Designing a minibinder for a STAS/SEC14 domain-containing protein

Target, a STAS/SEC14 domain-containing protein from Planctomycetia: MELQEHRLQDWSEIKVRYFTDPDAEPSYIKILVIKYAGEYRWGSQGQPDAIYMRAMAQAGIEAFQPLGVIHDASELSYRWGNNINEVFQNVDFKPPLVPVAVVIGPGCEPGMPYLWSLLATNESVDRGETVYFRSLETAWKFVEARLAETES

Starting minibinder, 86 residues: MDKEEVFEVVMELLKGYIEDFAKEEFLDREKIKEAKEEGRELVENYPEFSEEDKETGLDVADSQFNQIDSIAKGQERARARAEERQ

Backbone model:
């Protein structure tokens, strides 16, 4: 029987990297930062990008077992590609990840007027347990605060 | 039109729907579905779109409402999980 090899990285040119705080221990990772860099394709052509990004996010969460997650899209270029919210809404992940934050950068501003409209009324918006921020620093403080609430 | 110009036109056509949903604390998926159909009609009937522009514009509109619907689904899952814990 002959098998054909497939590679997940062929689904998307977007690079996915994983970071933790500098004091993280192998047995205890409080916050995982999942960083996305590159170009998210427009419209329906973005679906493979979403599939890949979500798959890599799930792999990182499974491997590192973090208590909270930050999706860092600060180096992502995005316009109107389909399915991007499916990458960031991970309430169904195991373990369920609350809190979750998303960092957006200048490459996403032209493509996400809905998210910018929400952000324009306050510094963050919590819809479905995912909150959006303009900097890693504010996203990190938010996640830390939410984790401190659950530890008590 | 190039695709970015189509995007800007469509976002202006949909502005009222998007702003109304942005004000809702809990998103109603049935209202989102109705708004999506209405938004698609606005794109299809826009007089200055070529057939290629309409194809792009419908893709833009679907992307916006599908993103809003995805948020609504997350809210439903969060509520369901909270009720299981009680």
């Amino acid at each position: 029987m002959e098998l054909q090899e497939h590679r997940l990285q062929d689904w998307s040119e977007i690079k996915v990297r994983y970071f933790t705080d500098p004091d993280a221990e192998p047995s205890y990772i409080k916050i995982l930062v999942i960083k996305y860099a590159g170009e998210y394709r427009w419209g329906s052509q973005g679906q493979p990008d979403a599939i890949y990004m979500r798959a890599m996010a799930q792999a990182g969460i499974e491997a590192f077992q973090p208590l909270g997650v930050i999706h860092d899209a600060s180096e992502l270029s995005y316009r109107w590609g389909n399915n991007i919210n499916e990458v960031f809404q991970n309430v169904d992940f195991k373990p369920p990840l609350v809190p979750v934050a998303v960092v957006i950068g200048p490459g996403c501003e032209p493509g996400m007027p809905y998210l910018w409209s929400l952000l324009a009324t306050n510094e963050s918006v919590d819809r479905g347990e995912t909150v959006y921020f303009r900097s890693l620093e504010t996203a990190w403080k938010f996640v830390e605060a939410r984790l401190a609430e659950t530890e008590s | 039109m190039d695709k970015e110009e189509v995007f800007e036109v469509v976002m202006e056509l949909l502005k009222g729907y998007i702003e109304d949903f942005a004000k809702e604390e809990f998103l109603d998926r049935e209202k989102i579905k109705e708004a999506k159909e209405e938004g698609r009609e606005l794109v299809e009937n826009y007089p200055e779109f070529s057939e290629e522009d309409k194809e792009t514009g419908l893709d833009v509109a679907d992307s916006q409402f599908n993103q809003i619907d995805s948020i609504a689904k997350g809210q439903e899952r969060a509520r369901a999980r909270a009720e299981e814990r009680q």

The site includes loops bearing target W42, Y78, R79, W80 and N82, a mostly helical stretch from P110 to L118, and a loop around R127. The binder meets it mainly with helices 1 and 3. All structures and binding changes here are computed, and none has been checked by measurement. Each candidate is made from and compared with the incumbent, the best design so far, and its substitutions carry forward only if it takes that place.

Binder F21, on helix 1, only grazes target Y114 and R127. What does F21I do?

Prediction: Affinity is expected to stay about the same, and the starting design remains the incumbent. I21 has no steady target contact, while binder I68 gains packing against target L115. The ring seems to contribute little in this pose.

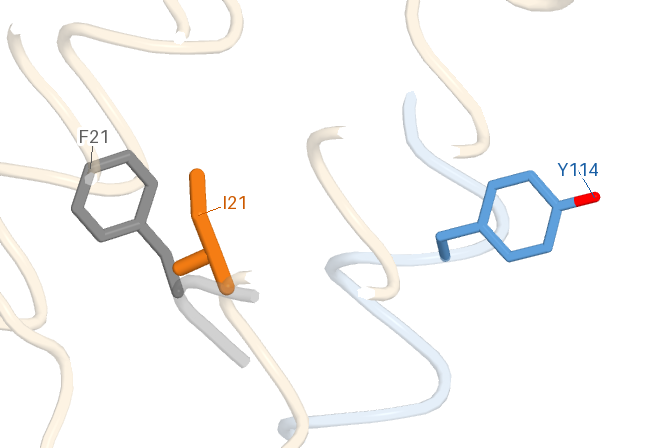
F21I is shown near target Y114, with the old side chain gray, the new one orange and the target's residues blue. Dashes in these pictures mark polar contacts in a single prediction; the text counts only contacts that most of the models share.

Binder F7, on helix 1, lies against target W80, P110 and G111. Binder R77, on helix 3, touches target V91 and forms a salt bridge with D92. How does F7H/R77L fare?

Prediction: The pair is predicted to impair binding, and no reliable pose emerges. A more polar ring at 7 or the lost charge at 77 could be responsible.

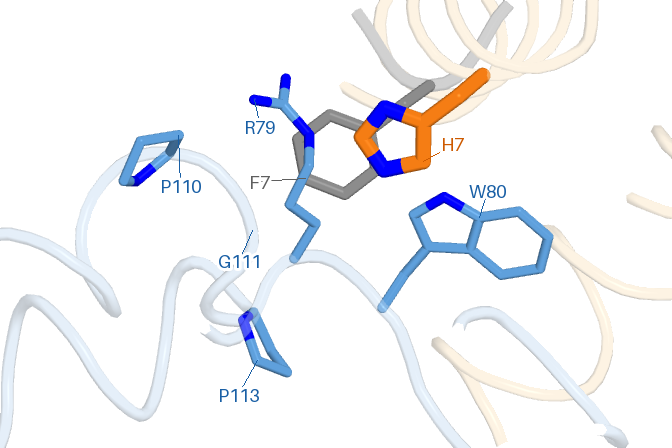
F7H is shown with target R79, W80, P110, G111 and P113.

On helix 3, binder V60 rests against target W80. What follows from V60D?

Prediction: Predicted affinity is lower, and the binder's placement is uncertain. A carboxylate probably pays a price for shedding water beside the indole ring.

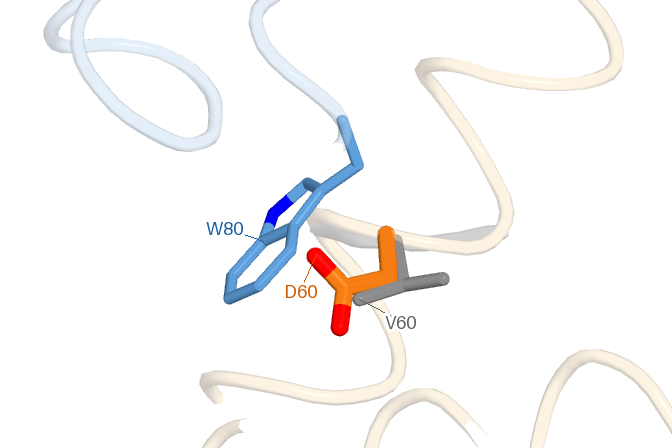
V60D is laid onto the earlier pose beside target W80.

What if F21L puts leucine where binder F21 brushes target Y114 and R127?

Prediction: This candidate ranks about level and is not kept. L21 finds no lasting contact, and hydrogen bonds from binder Q67 to target N85 and from binder S70 to target Q89 disappear, apparently at little cost.

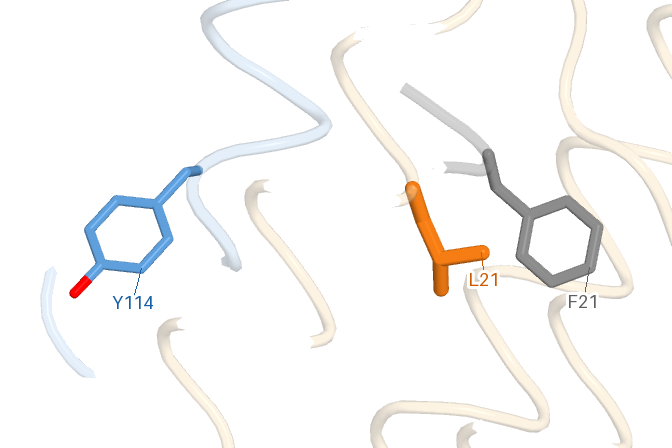
F21L is shown near target Y114.

On helix 3, binder S63 touches target W80 and hydrogen-bonds to its backbone and to N82, while binder R81 bonds to the backbone of target V91. What does S63F/R81H do?

Prediction: It is predicted to destabilize the complex greatly, leaving no trustworthy pose. Phenylalanine cannot make serine's side-chain hydrogen bonds and may crowd the loop, though R81H could also contribute.

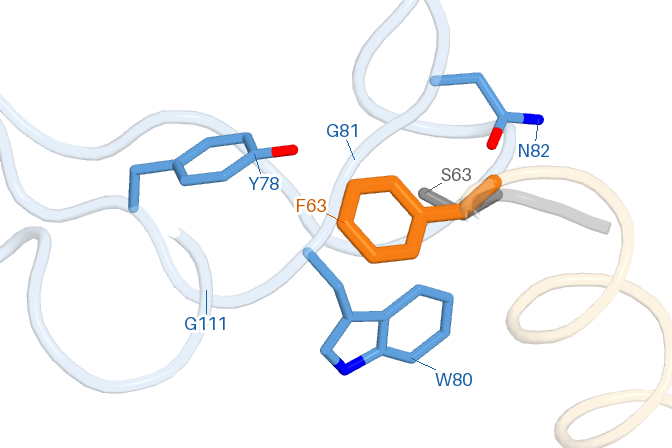
S63F is shown with target Y78, W80, G81, N82 and G111.

Binder K3, on helix 1, lies against target W42 and W80, and binder loop residue E24 hydrogen-bonds through its backbone to target R127. How does K3V/E24G compare?

Prediction: Predicted affinity hardly changes, so the incumbent stays. V3 still touches W80, while G24 only skims R127. Binder E19 gains contact with target Y114, and binder S70 loses its bonds to target Q89. Neither original side chain appears essential.

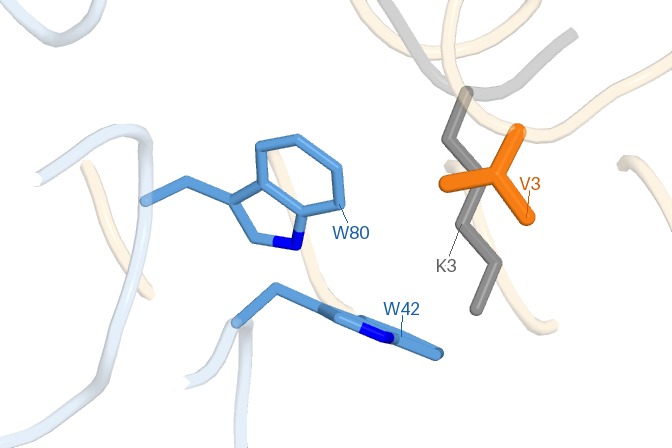
K3V is shown with target W42 and W80.

Binder I68, on helix 3, packs against target Y114. What happens with I68A?

Prediction: The substitution is predicted to improve binding, and this candidate becomes the incumbent. A68 still touches Y114, and binder Q64 and Q67 now hydrogen-bond to the backbone of target G111. Binder F7 loses contact with G111, and binder S63 and Q67 lose bonds to target W80 and N85, respectively. The smaller side chain may let helix 3 settle differently.

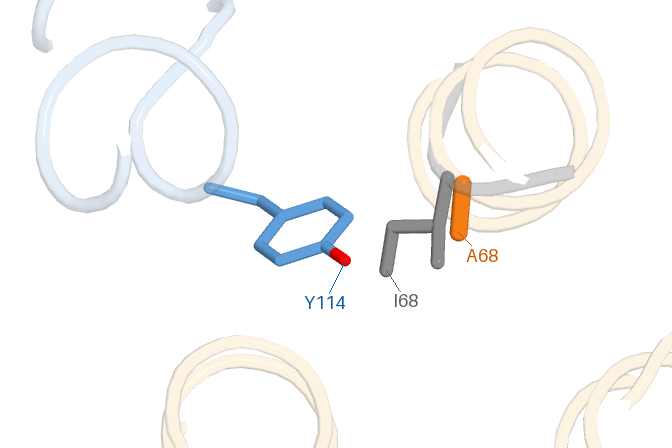
I68A is shown beside target Y114, with the old binder laid onto the new pose.

In this incumbent, binder F21 packs against target Y114. What does F21L do here?

Prediction: It is expected to reduce affinity. The pose shifts, and L21 only grazes target L118. New contacts form, including binder L27 with L118, but binder M11 and I18 leave target P113 and binder A22 leaves Y114. The same substitution was neutral earlier, so its cost probably depends on how the binder sits.

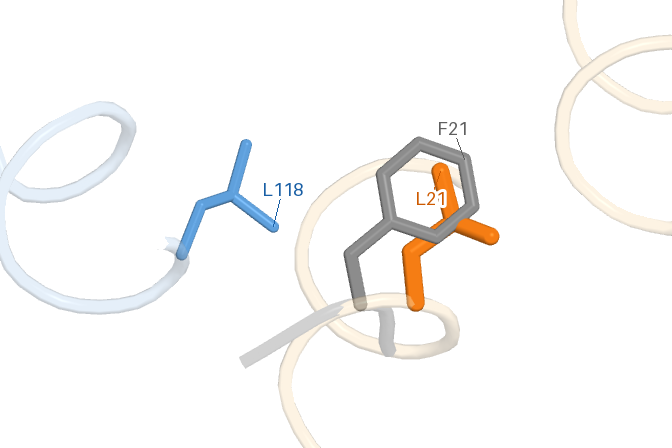
F21L is shown near target L118, with the old binder laid onto the new pose.

Binder K3 rests on target W42 and W80, while binder R77 now only brushes target G128 and E129. How does K3F/R77Y fare?

Prediction: It ranks far lower, and the binder cannot be placed reliably. One or both rings may fit poorly, but there are no dependable contacts to explain the result.

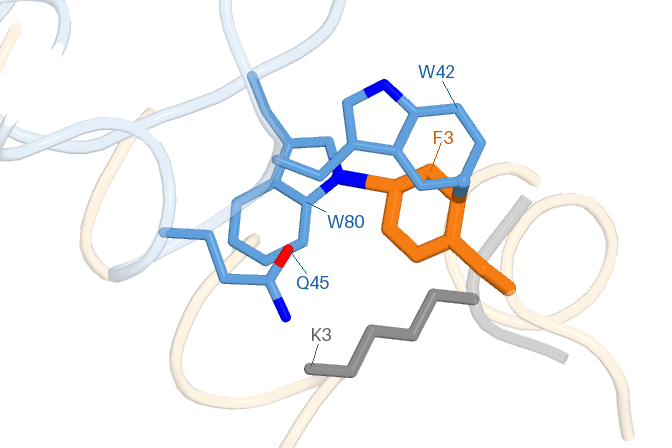
K3F is shown with target W42, Q45 and W80.

Binder E4, on helix 1, lies against target W42 and forms a salt bridge with R79. What is the effect of E4N?

Prediction: Predicted affinity is lower. N4 keeps the W42 contact and hydrogen-bonds to R79, which suggests that a neutral amide cannot fully replace the charge pair.

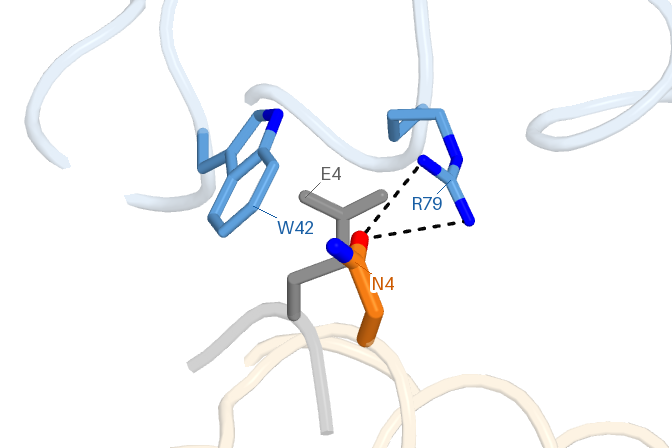
E4N is shown with target W42 and R79.

Binder K3 and E4 together contact target W42, R79 and W80. What does K3S/E4K do?

Prediction: The pair is predicted to impair binding severely, with no dependable pose. Lysine at 4 probably repels R79, and serine at 3 may give up packing against the tryptophans.

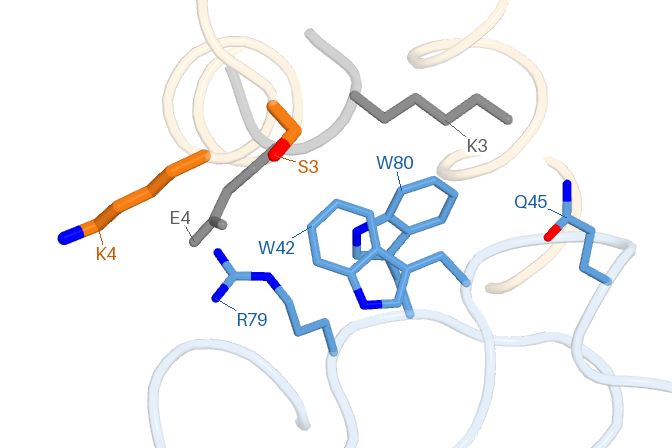
K3S/E4K is shown with target W42, Q45, R79 and W80.

E4Q puts an amide of similar size where binder E4 meets target W42 and R79. How does it rank?

Prediction: It ranks far lower, and its pose is unresolved. With both amides doing poorly, the negative charge seems to matter, although the contacts do not explain why glutamine fares worse than asparagine.

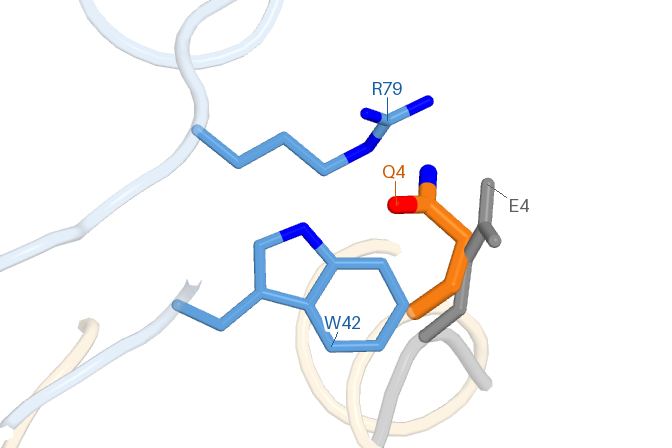
E4Q is laid onto the earlier pose beside target W42 and R79.

F21Y adds a hydroxyl to the binder ring that rests on target Y114. What follows?

Prediction: Binding is predicted to be about unchanged, and the incumbent stays. Y21 holds no steady contact, while binder N66 gains a hydrogen bond to target N82. Losing the ring's contact with Y114 is apparently not always costly.

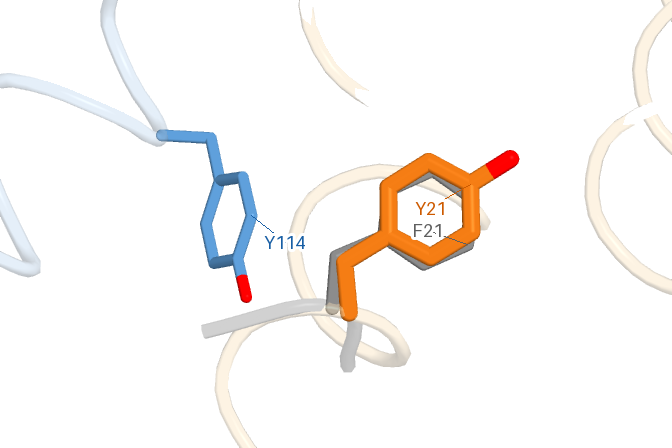
F21Y is shown near target Y114.

On helix 3, binder V60 touches target W80, and binder S70 now hydrogen-bonds to target R127. What does V60M/S70G do?

Prediction: Expected affinity is similar, and the pair is not kept. M60 still lies against W80, G70 only skims target N85 and Q89, and binder A22 loses contact with target Y114. Set beside V60D, this suggests that nonpolar character matters more than exact shape at 60.

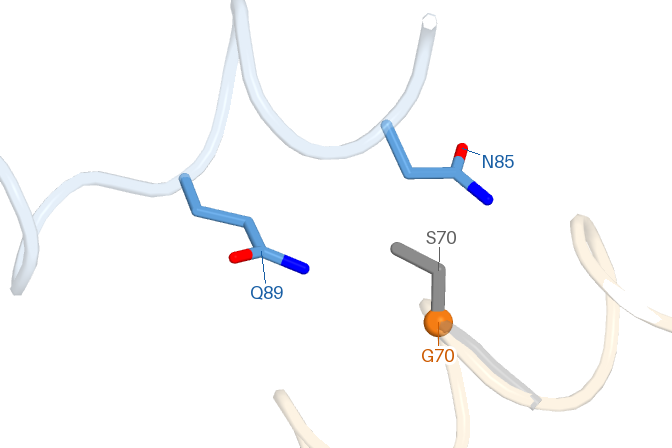
S70G is shown with target N85 and Q89, with the old binder laid onto the new pose.

Binder E4 meets target W42 and R79, and binder I18, on the same helix, packs against target P113 and Y114. How does E4Q/I18S fare?

Prediction: It is expected to reduce affinity sharply. Q4 scarcely reaches W42 and R79, S18 hydrogen-bonds to the Y114 backbone, and binder Q67 loses its bond to target G111. E4Q alone already ranks far lower, so the effect of I18S is unclear.

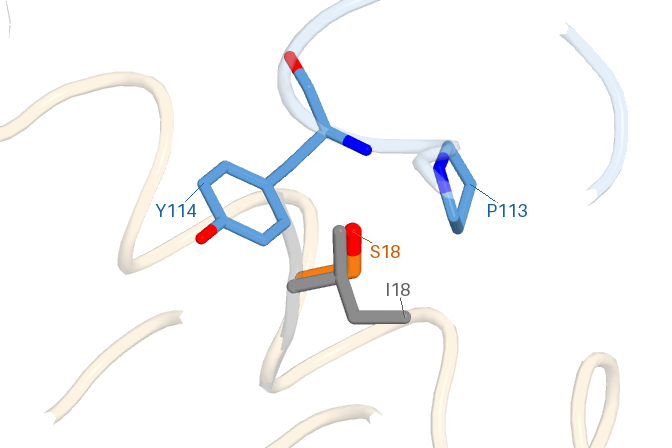
I18S is shown with target P113 and Y114, with the old binder laid onto the new pose.

Binder S63 now only grazes target Y78 and W80. Farther along helix 3, binder I71 contacts target Y114, L115, L118, V125 and R127. What does S63D/I71F do?

Prediction: The pair is predicted to stabilize the complex and gives a new incumbent. D63 packs against target W80 and N82 and hydrogen-bonds to Y78 and N82. F71 lies against target R127 and Y132, and binder S70 regains a bond to target Q89. Aspartate may suit the loop's hydrogen-bond donors, and phenylalanine the flat arginine and tyrosine groups, but neither can be credited separately.

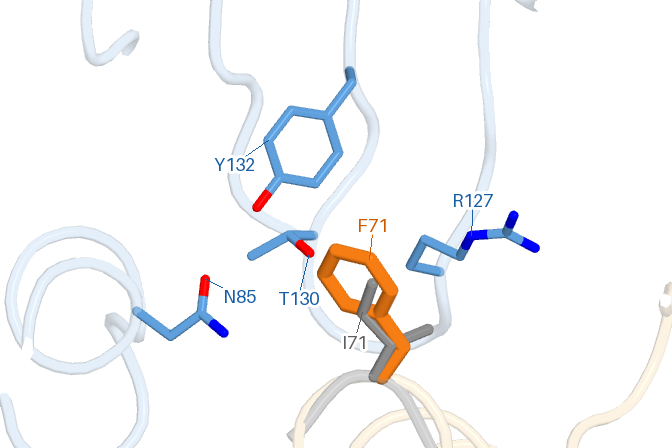
I71F is shown with target N85, R127, T130 and Y132, with the old binder laid onto the new pose.

On helix 3, binder D62 only brushes target N82, and binder A68 now has no steady target contact. What is the effect of D62E/A68I?

Prediction: Predicted affinity is far higher, and this candidate becomes the incumbent. E62 remains at the fringe of N82, while the restored I68 packs against target Y114. Binder Q67 gains contact with target M112, and binder F71 with target L115 and V125. Binder S70 loses its bond to target Q89, and binder A78 its contact with target G128. Isoleucine may fit better alongside D63 and F71 than it did at the start, though D62E could share the credit.

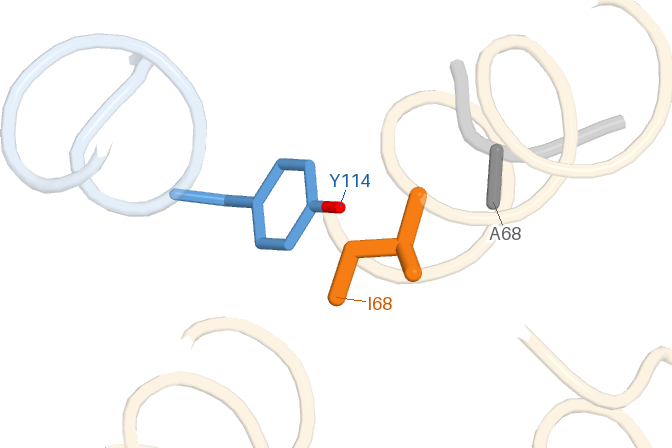
A68I is shown beside target Y114.

Binder Q67 hydrogen-bonds to the backbone of target G111 and touches M112. Binder F71 sits among target Y114, L115, V125, D126, R127 and Y132. How does Q67L/F71A compare?

Prediction: It is predicted to impair binding greatly. L67 lies against target Y78 and N85 instead, and A71 keeps only R127. Binder D63 gains contact with target G81, while binder F21 leaves Y114. The lost hydrogen bond, the lost aromatic packing or both probably account for the drop.

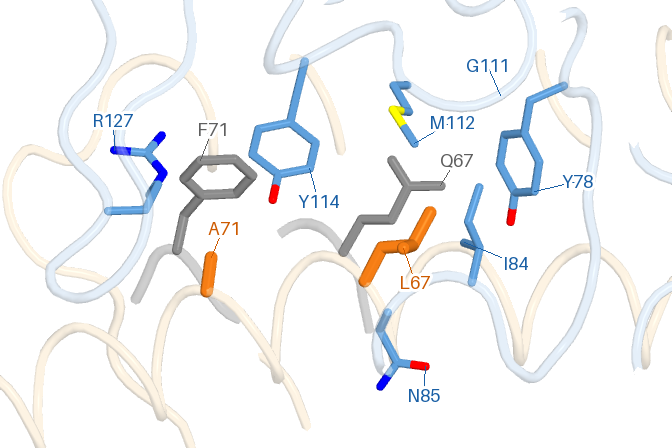
Q67L/F71A is shown with target Y78, I84, N85, G111, M112, Y114 and R127.

The best design overall comes from the D62E/A68I candidate. It differs from the start by D62E/S63D/I71F, since position 68 has returned to isoleucine. It ranks far higher than the starting design, and its interface is predicted with confidence.

Final minibinder: MDKEEVFEVVMELLKGYIEDFAKEEFLDREKIKEAKEEGRELVENYPEFSEEDKETGLDVAEDQFNQIDSFAKGQERARARAEERQ

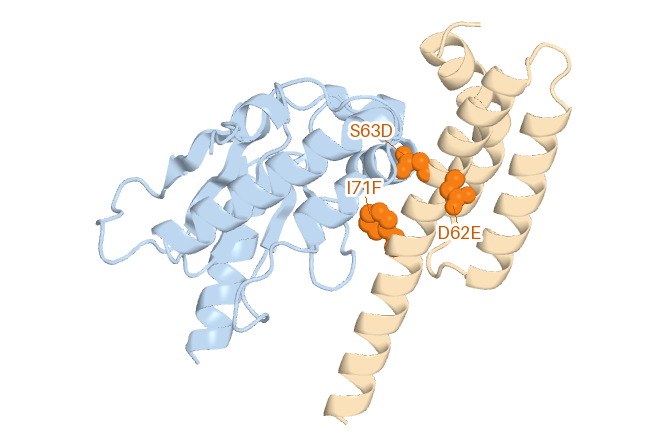
The final complex is shown with the target pale blue, the binder pale orange and the side chains that differ from the start as orange spheres.

On binder helix 1, the predictions favor glutamate at 4, paired with target R79 and resting on W42. This is the best-isolated preference, since either neutral amide lowers predicted affinity. Nonpolar binder F7, M11 and I18 cover target W80, P110, P113 and Y114, though none is tested alone. Position 21 accepts phenylalanine or tyrosine, while tolerance for leucine depends on the rest of the design.

On binder helix 3, the predictions favor a nonpolar side chain at 60 against target W80, and aspartate at 63, bonded to target Y78 and N82, together with phenylalanine at 71 near target R127 and Y132. The best design also has glutamines at 64 and 67 bonded to the target G111 backbone, and isoleucine at 68 against target Y114, which returns together with glutamate at 62. The predictions argue against removing or reversing the charge at 4 and against aspartate at 60. On the weaker evidence of paired substitutions, they also disfavor histidine at 7, phenylalanine at 63, aromatic rings at 3 and 77, and giving up both the amide at 67 and the ring at 71.